# Fitting a minibinder to a heavy-metal-associated domain

How can a small helical protein cover an exposed, greasy loop while accommodating the positive charges on the strands beside it? That was the problem posed by our target, a heavy-metal-associated domain-containing protein from Coriobacteriia. Every structure and outcome here was computed, with each verdict resting on a predicted interface and none on an experiment.

The target sequence: MKRAYRLDGNLCAHCGNKIEDAVRNVEGVIDARVNFLTMRFTLEADDDLFPQALEESKRLFDAIEPGCTIRG

The starting binder, 80 residues long: SNAAQEAAAAKYSLAERPGLRKRAMKVSDEAELRILAAKGPVTKKELRRIFDRLGKKYKVPPLIVEIAMKSMMHEYPVIN

The predicted pose of the binder on its target:
């Protein structure tokens, strides 16, 4: 499954890169992309693990850049 | 991994131009609505046309429009 999300708040390139790398290490994640220019997050993960991967992605955004949240 | 995004941010001083960032976000948001309304995959030519038109509408530099379009190509199926 691959889904795209709007990001709310503020994000710099450095934090975006750190989050992207961290999410790519989450169980079941095939790919992750953070675009800090357009404030978008793309998550691709195994269908069965996608809900858990999304929840862990939200935790990683909060841990690395509390000023930036995944909409929805 | 994000070298193109960093180069664009530096070139256009995006840290000092929150309005430009907001307009770039609108380009991506409206492009997504058009892709979803197409009821199937769009062609690369159609996607380019959509992004070029929106870049002009919101006065977003072509370099930033290109980055936004390439990001959208990873989010949705696009055919030749």

The target's loop displayed Phe36, Leu37 and Thr38, followed by Met39, while its strands carried Lys2, Arg6, Arg33 and Arg40. The binder met this surface mainly with helices 1, 2 and 4. Each round altered the best binder so far, which we will call the reference, and was judged against it.

## Round 1: Met25Glu

We begin on binder helix 2, where Met25 rested against the target's Thr38 and Met39. Once it became glutamate, the binder was predicted to grip more tightly than the starting design.

Glu25 kept both neighbours and added a salt bridge to target Arg6. Its methylene groups probably preserved the packing while its carboxylate answered the nearby charge. This variant became the reference.

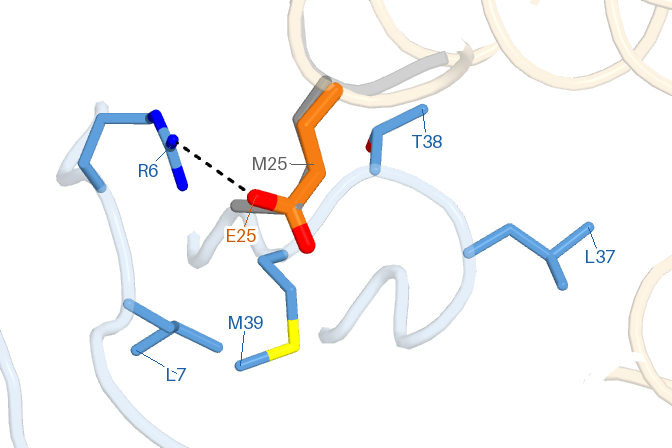
Met25Glu, with the old side chain in gray, the new one in orange, and target residues including Arg6, Thr38 and Met39 in blue. Only one of the repeated predictions is pictured each time, with dashes for its possible hydrogen bonds; the text counts only contacts that most of the models share.

## Round 2: Met72Ala

On binder helix 4, Met72 only grazed the target's Arg40. Applied to the reference, Met72Ala strongly disfavored predicted binding.

Ala72 made no lasting contact. Elsewhere, binder Asn2 let go of target Asn17, and binder Glu25 of target Thr38. The methionine may have supported the arrangement of the helices, and it stayed.

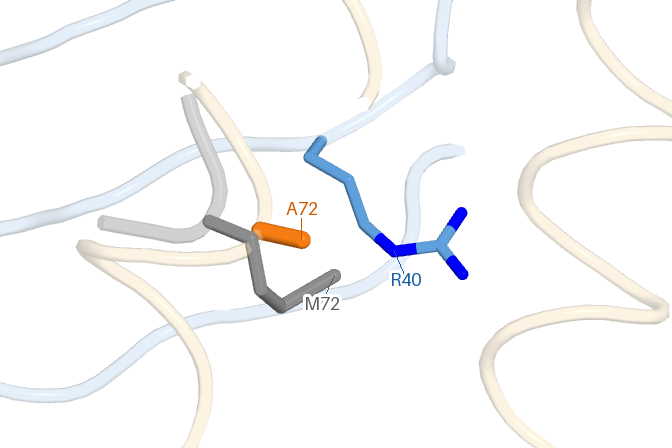
Met72Ala beside target Arg40.

## Round 3: His74Ala

The binder's His74, also on helix 4, hydrogen-bonded to target Asp31 and Arg33, lay against Arg33 and Thr42, and reached Lys2 through its backbone. For modelled binding, alanine here was detrimental.

Only the backbone bond survived, suggesting that the ring's contacts had been useful. Histidine was retained.

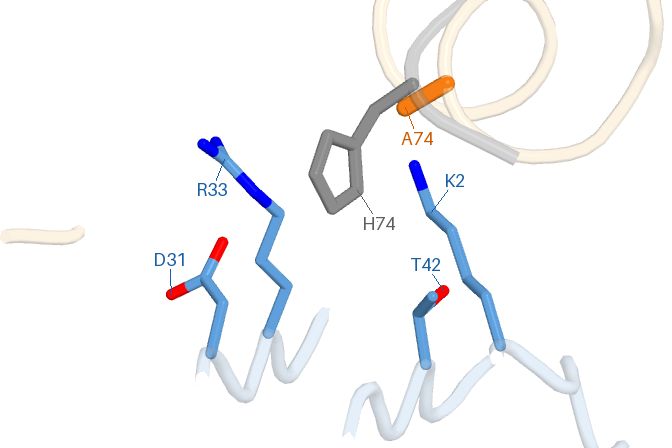
His74Ala among target Lys2, Asp31, Arg33 and Thr42.

## Round 4: Ala9Val

Ala9, on binder helix 1, sat against the target's Phe36. The computed interaction of the Ala9Val variant kept roughly the strength of the reference.

Valine touched the same ring and found no new partner. A little extra nonpolar bulk seemed tolerable but unrewarded, so the reference stood.

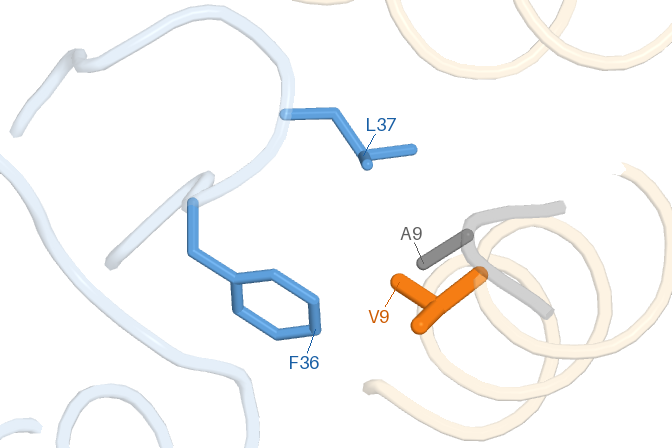
Ala9Val near target Phe36 and Leu37.

## Round 5: His74Arg

Now back to binder His74, with its hydrogen bonds to target Asp31 and Arg33. When the binder took on arginine there, its engagement was predicted to be impaired.

Arg74 kept the backbone bond to target Lys2 and still lay against Arg33, but lost the other hydrogen bonds and brought like charges together. Either could have hurt, and the substitution was dropped.

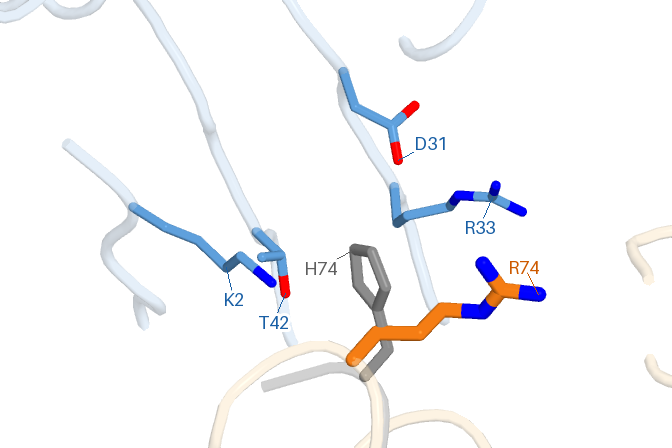
His74Arg among target Lys2, Asp31, Arg33 and Thr42.

## Round 6: Ala8Tyr

Ala8, on binder helix 1, just brushed the target's Leu37. With tyrosine in its place, the binder was expected to grip far more loosely than the reference.

The variant could not be placed reliably on the target, so we have no contacts to inspect. Perhaps the ring lacked room. Alanine stayed.

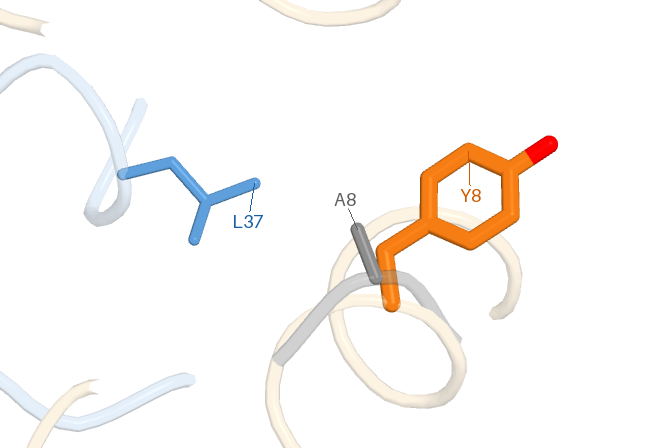
Ala8Tyr beside target Leu37.

## Round 7: Glu32Asp

Glu32, on binder helix 2, formed a salt bridge with the target's Arg40. Shortening it to aspartate was about neutral for predicted binding.

Asp32 kept the bridge and nestled against that arginine, as did binder Met72. Either acid apparently had enough reach, and the reference kept its glutamate.

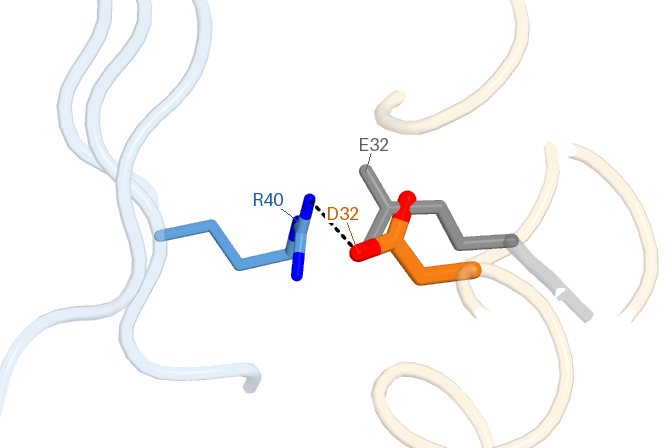
Glu32Asp beside target Arg40.

## Round 8: Ser71Glu

Ser71, on binder helix 4, hydrogen-bonded to the target's Asn35. As far as computed binding went, Ser71Glu was detrimental.

Glutamate pressed against target Arg33 and Asn35 and even formed a salt bridge with Arg33, but the hydrogen bond was gone. The new charge pair apparently did not repay that loss or the added bulk. Serine remained.

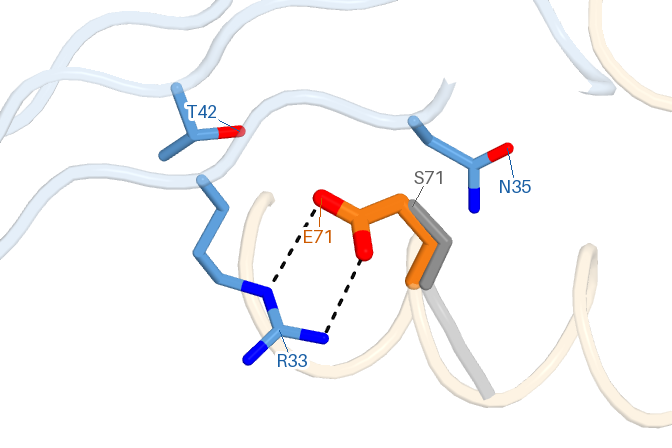
Ser71Glu near target Arg33, Asn35 and Thr42.

## Round 9: Glu25Asp/Glu32Tyr/Ile67Tyr

Three binder residues changed together. Glu25 had paired with target Arg6 and touched Thr38 and Met39, Glu32 had paired with target Arg40, and Ile67 on helix 4 had leaned on target Leu37. The variant's modelled interaction lost a great deal of strength against the reference.

No dependable bound arrangement emerged. A shorter acid, a missing charge and bulky rings were all plausible causes, but we cannot separate them. None was kept.

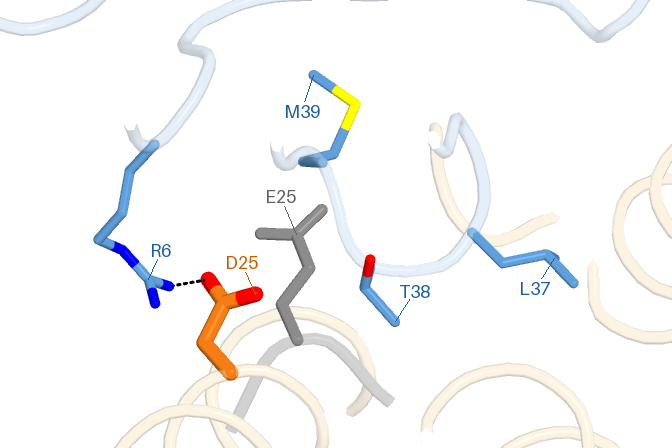
Glu25Asp near target Arg6, Leu37, Thr38 and Met39.

## Round 10: Ser71His

Binder Ser71, the hydrogen-bond partner of target Asn35, next became histidine. The prediction was that engagement would be impaired.

The ring touched target Arg33, Val34 and Asn35 and hydrogen-bonded to Thr42, which also gained a bond from binder Glu75. Like glutamate, histidine added contacts but gave up the bond to Asn35, hinting that a small residue fitted better. The reference was unchanged.

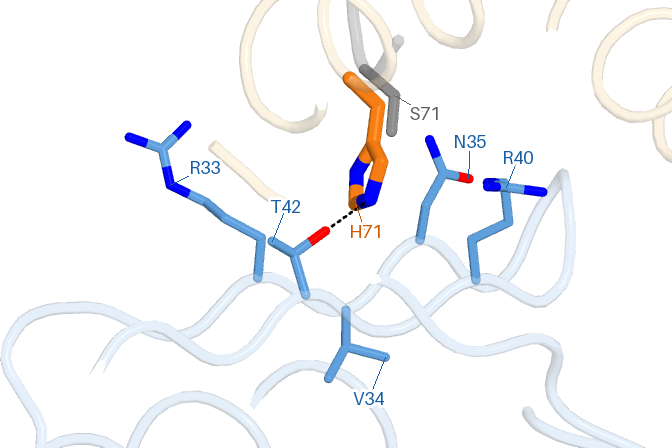
Ser71His among target Arg33, Val34, Asn35, Arg40 and Thr42.

## Round 11: Leu14Ile

Leu14, in the loop after binder helix 1, lay against the target's Leu37. Once it became isoleucine, the binder was predicted to hold on more tightly than the reference.

Ile14 met the same partner, while binder Arg21 lost a hydrogen bond to the backbone of target Phe36. Those contacts do not explain the gain, though branching nearer the backbone may have improved the fit. Ile14 joined Glu25 in the new reference.

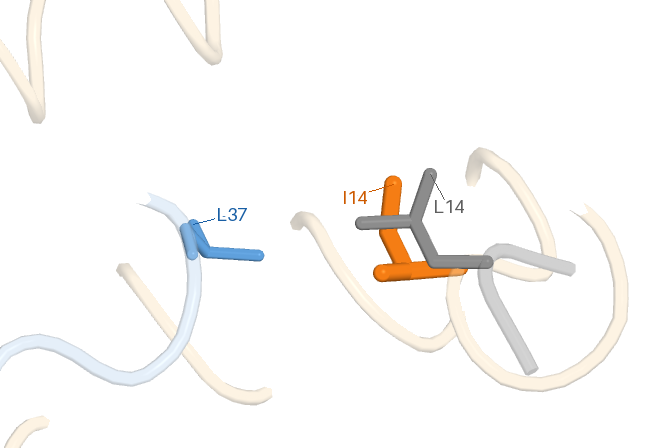
Leu14Ile beside target Leu37.

## Round 12: Ile67Ser

The binder's Ile67 also covered target Leu37. Applied to the reference, Ile67Ser disfavored computed binding.

Serine left Leu37 and hydrogen-bonded to target Asn35, while several other contacts shifted. The polar gains probably could not replace isoleucine's close nonpolar fit, and isoleucine stayed.

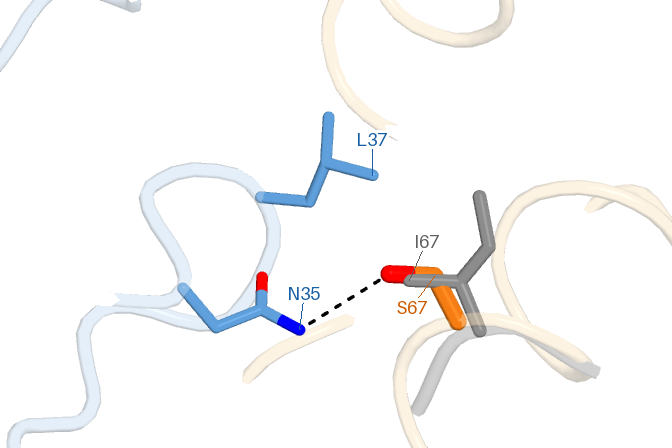
Ile67Ser near target Asn35 and Leu37.

## Round 13: Ala24Asn/Glu25Asp/Glu75Asp

On binder helix 2, Ala24 skimmed target Leu37 and Thr38, and Glu25 bridged to target Arg6 while touching Thr38 and Met39. On helix 4, Glu75 met target Ala4 and paired with Arg40. For predicted binding, changing all three was severely detrimental.

The binder's position became uncertain. Shorter acids may have fallen short of their arginines, but although Glu25Asp also figured in round 9, it was never tested alone. The set was discarded.

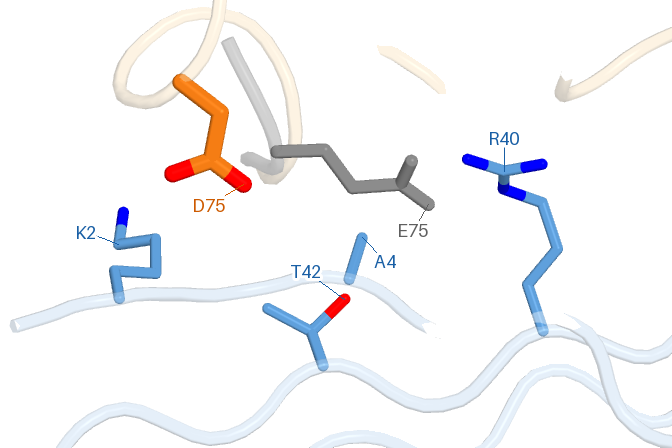
Glu75Asp, with the variant laid onto the earlier design's pose, near target Lys2, Ala4, Arg40 and Thr42.

## Round 14: Glu6Gln/Ile35Val/Ile79Leu

Glu6, on binder helix 1, hydrogen-bonded to target Asn17. The binder's Ile35 in helix 2 and Ile79 near its C-terminus had no persistent target partner. With all three replaced, the computed interaction gained strength over the reference.

Gln6 now lay against target Ala13 and Phe36. Binder Asn2 also reached Phe36 and bonded to the Ala13 backbone, while binder Arg21 lost its bond to the backbone of target Leu11. Val35 and Leu79 still had no steady partner. A neutral amide may suit that nonpolar patch better than a charge, but this round did not isolate it. All three substitutions entered the reference.

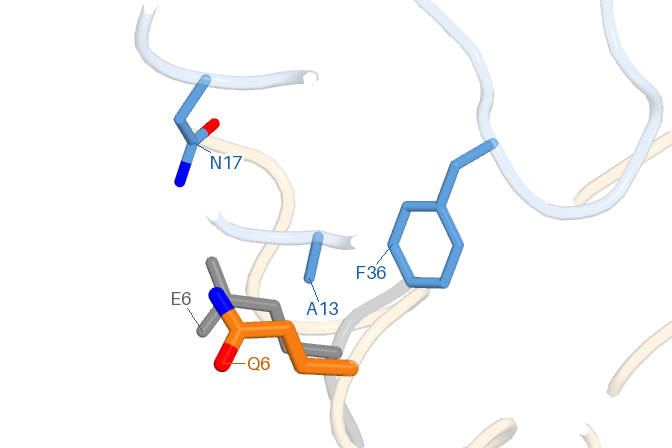
Glu6Gln near target Ala13, Asn17 and Phe36.

## Round 15: Ile67Met

Binder Ile67 still rested on target Leu37. When it became methionine, modelled engagement was greatly impaired.

Met67 touched Leu37 too, and binder Ser71 regained its hydrogen bond to target Asn35, but binder Glu25 lost its salt bridge to target Arg6. The longer, unbranched chain may have shifted how the binder sat. Together with the serine result, this suggested that shape mattered as well as greasiness. Isoleucine was kept.

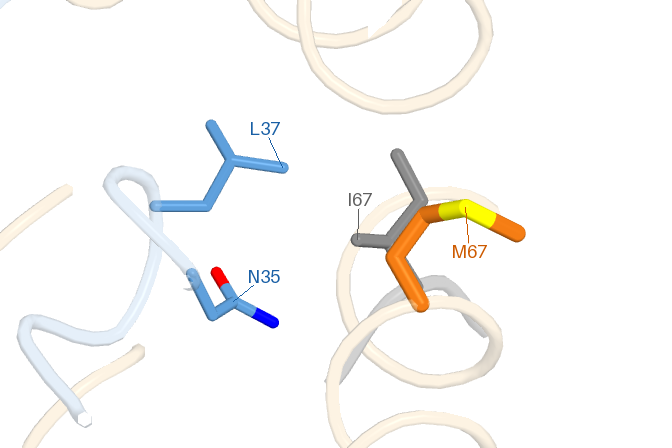
Ile67Met near target Asn35 and Leu37.

## Round 16: Ala9Lys

We return to binder Ala9, facing target Phe36. With lysine there, the binder was predicted to grip far more loosely than the reference.

No trustworthy placement was found. Since valine had been tolerated, lysine's length or charge was probably the trouble in this nonpolar spot. The reference stood.

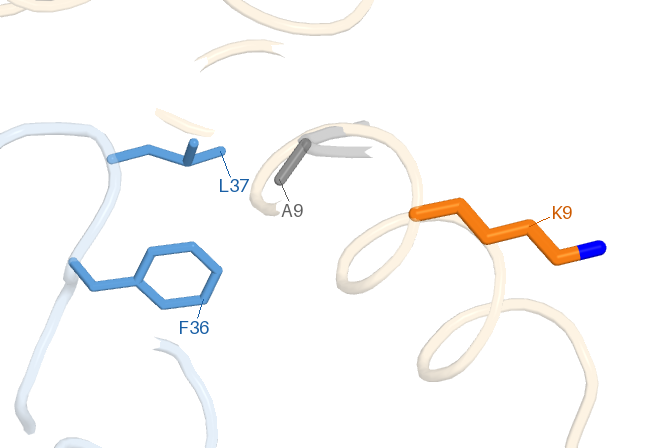
Ala9Lys, with the variant laid onto the earlier design's pose, near target Phe36 and Leu37.

## Round 17: Gln6Glu/Ser71Ala/His74Lys

Binder Gln6 lay against target Ala13 and Phe36, binder Ser71 now scarcely reached target Asn35, and binder His74 hydrogen-bonded to target Arg33 and Lys2. Applied together, these substitutions strongly disfavored predicted binding.

Glu6 returned to target Asn17, and binder Asn2 lost its bond to target Ala13. Ala71 remained marginal, while Lys74 traded the hydrogen bond with target Arg33 for a close approach of like charges. That echoed round 5, though no single substitution can be blamed. None was carried forward.

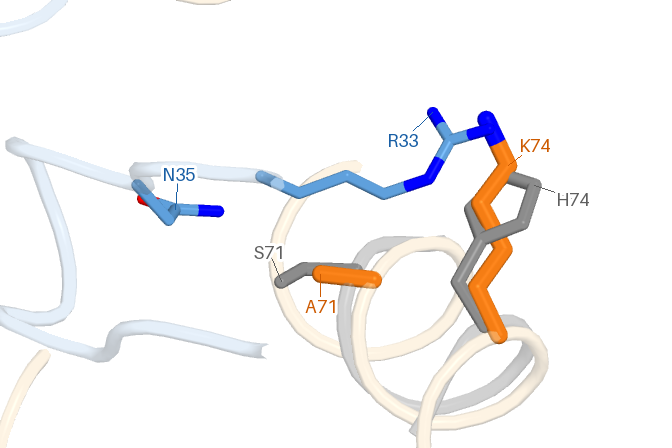
His74Lys and Ser71Ala near target Arg33 and Asn35.

## What this target wants from a binder

The best design came from round 14 and carried Glu6Gln/Leu14Ile/Met25Glu/Ile35Val/Ile79Leu. Its interface was modelled with confidence, and it was predicted to bind far better than the starting design.

Its sequence: SNAAQQAAAAKYSIAERPGLRKRAEKVSDEAELRVLAAKGPVTKKELRRIFDRLGKKYKVPPLIVEIAMKSMMHEYPVLN

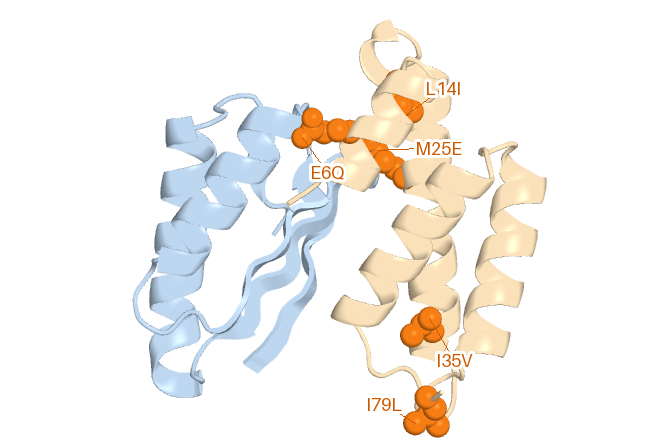
The whole final complex, with the target in pale blue, the binder in pale orange, and side chains that differ from the start as orange spheres.

So what should we take away? Facing the target's Arg6 and Arg40, the predictions favored acids, supplied by binder Glu25, Asp29, Glu32 and Glu75, with aspartate also acceptable at 32. Near target Arg33 and Asn35, they favored a hydrogen-bonding histidine at binder position 74 and a small serine at 71.

Around target Leu37, they favored branched, nonpolar isoleucines at binder positions 14 and 67. Target Phe36 was best met by a small nonpolar residue at binder position 9, alongside the neutral amides of Asn2, Gln5 and Gln6.

The predictions argued against a bulky ring at binder position 8, lysine at 9, larger side chains at 71, positive charge at 74, and combinations that shortened Glu25. They also favored keeping binder Met72, a reminder that a residue can matter while hardly touching the target.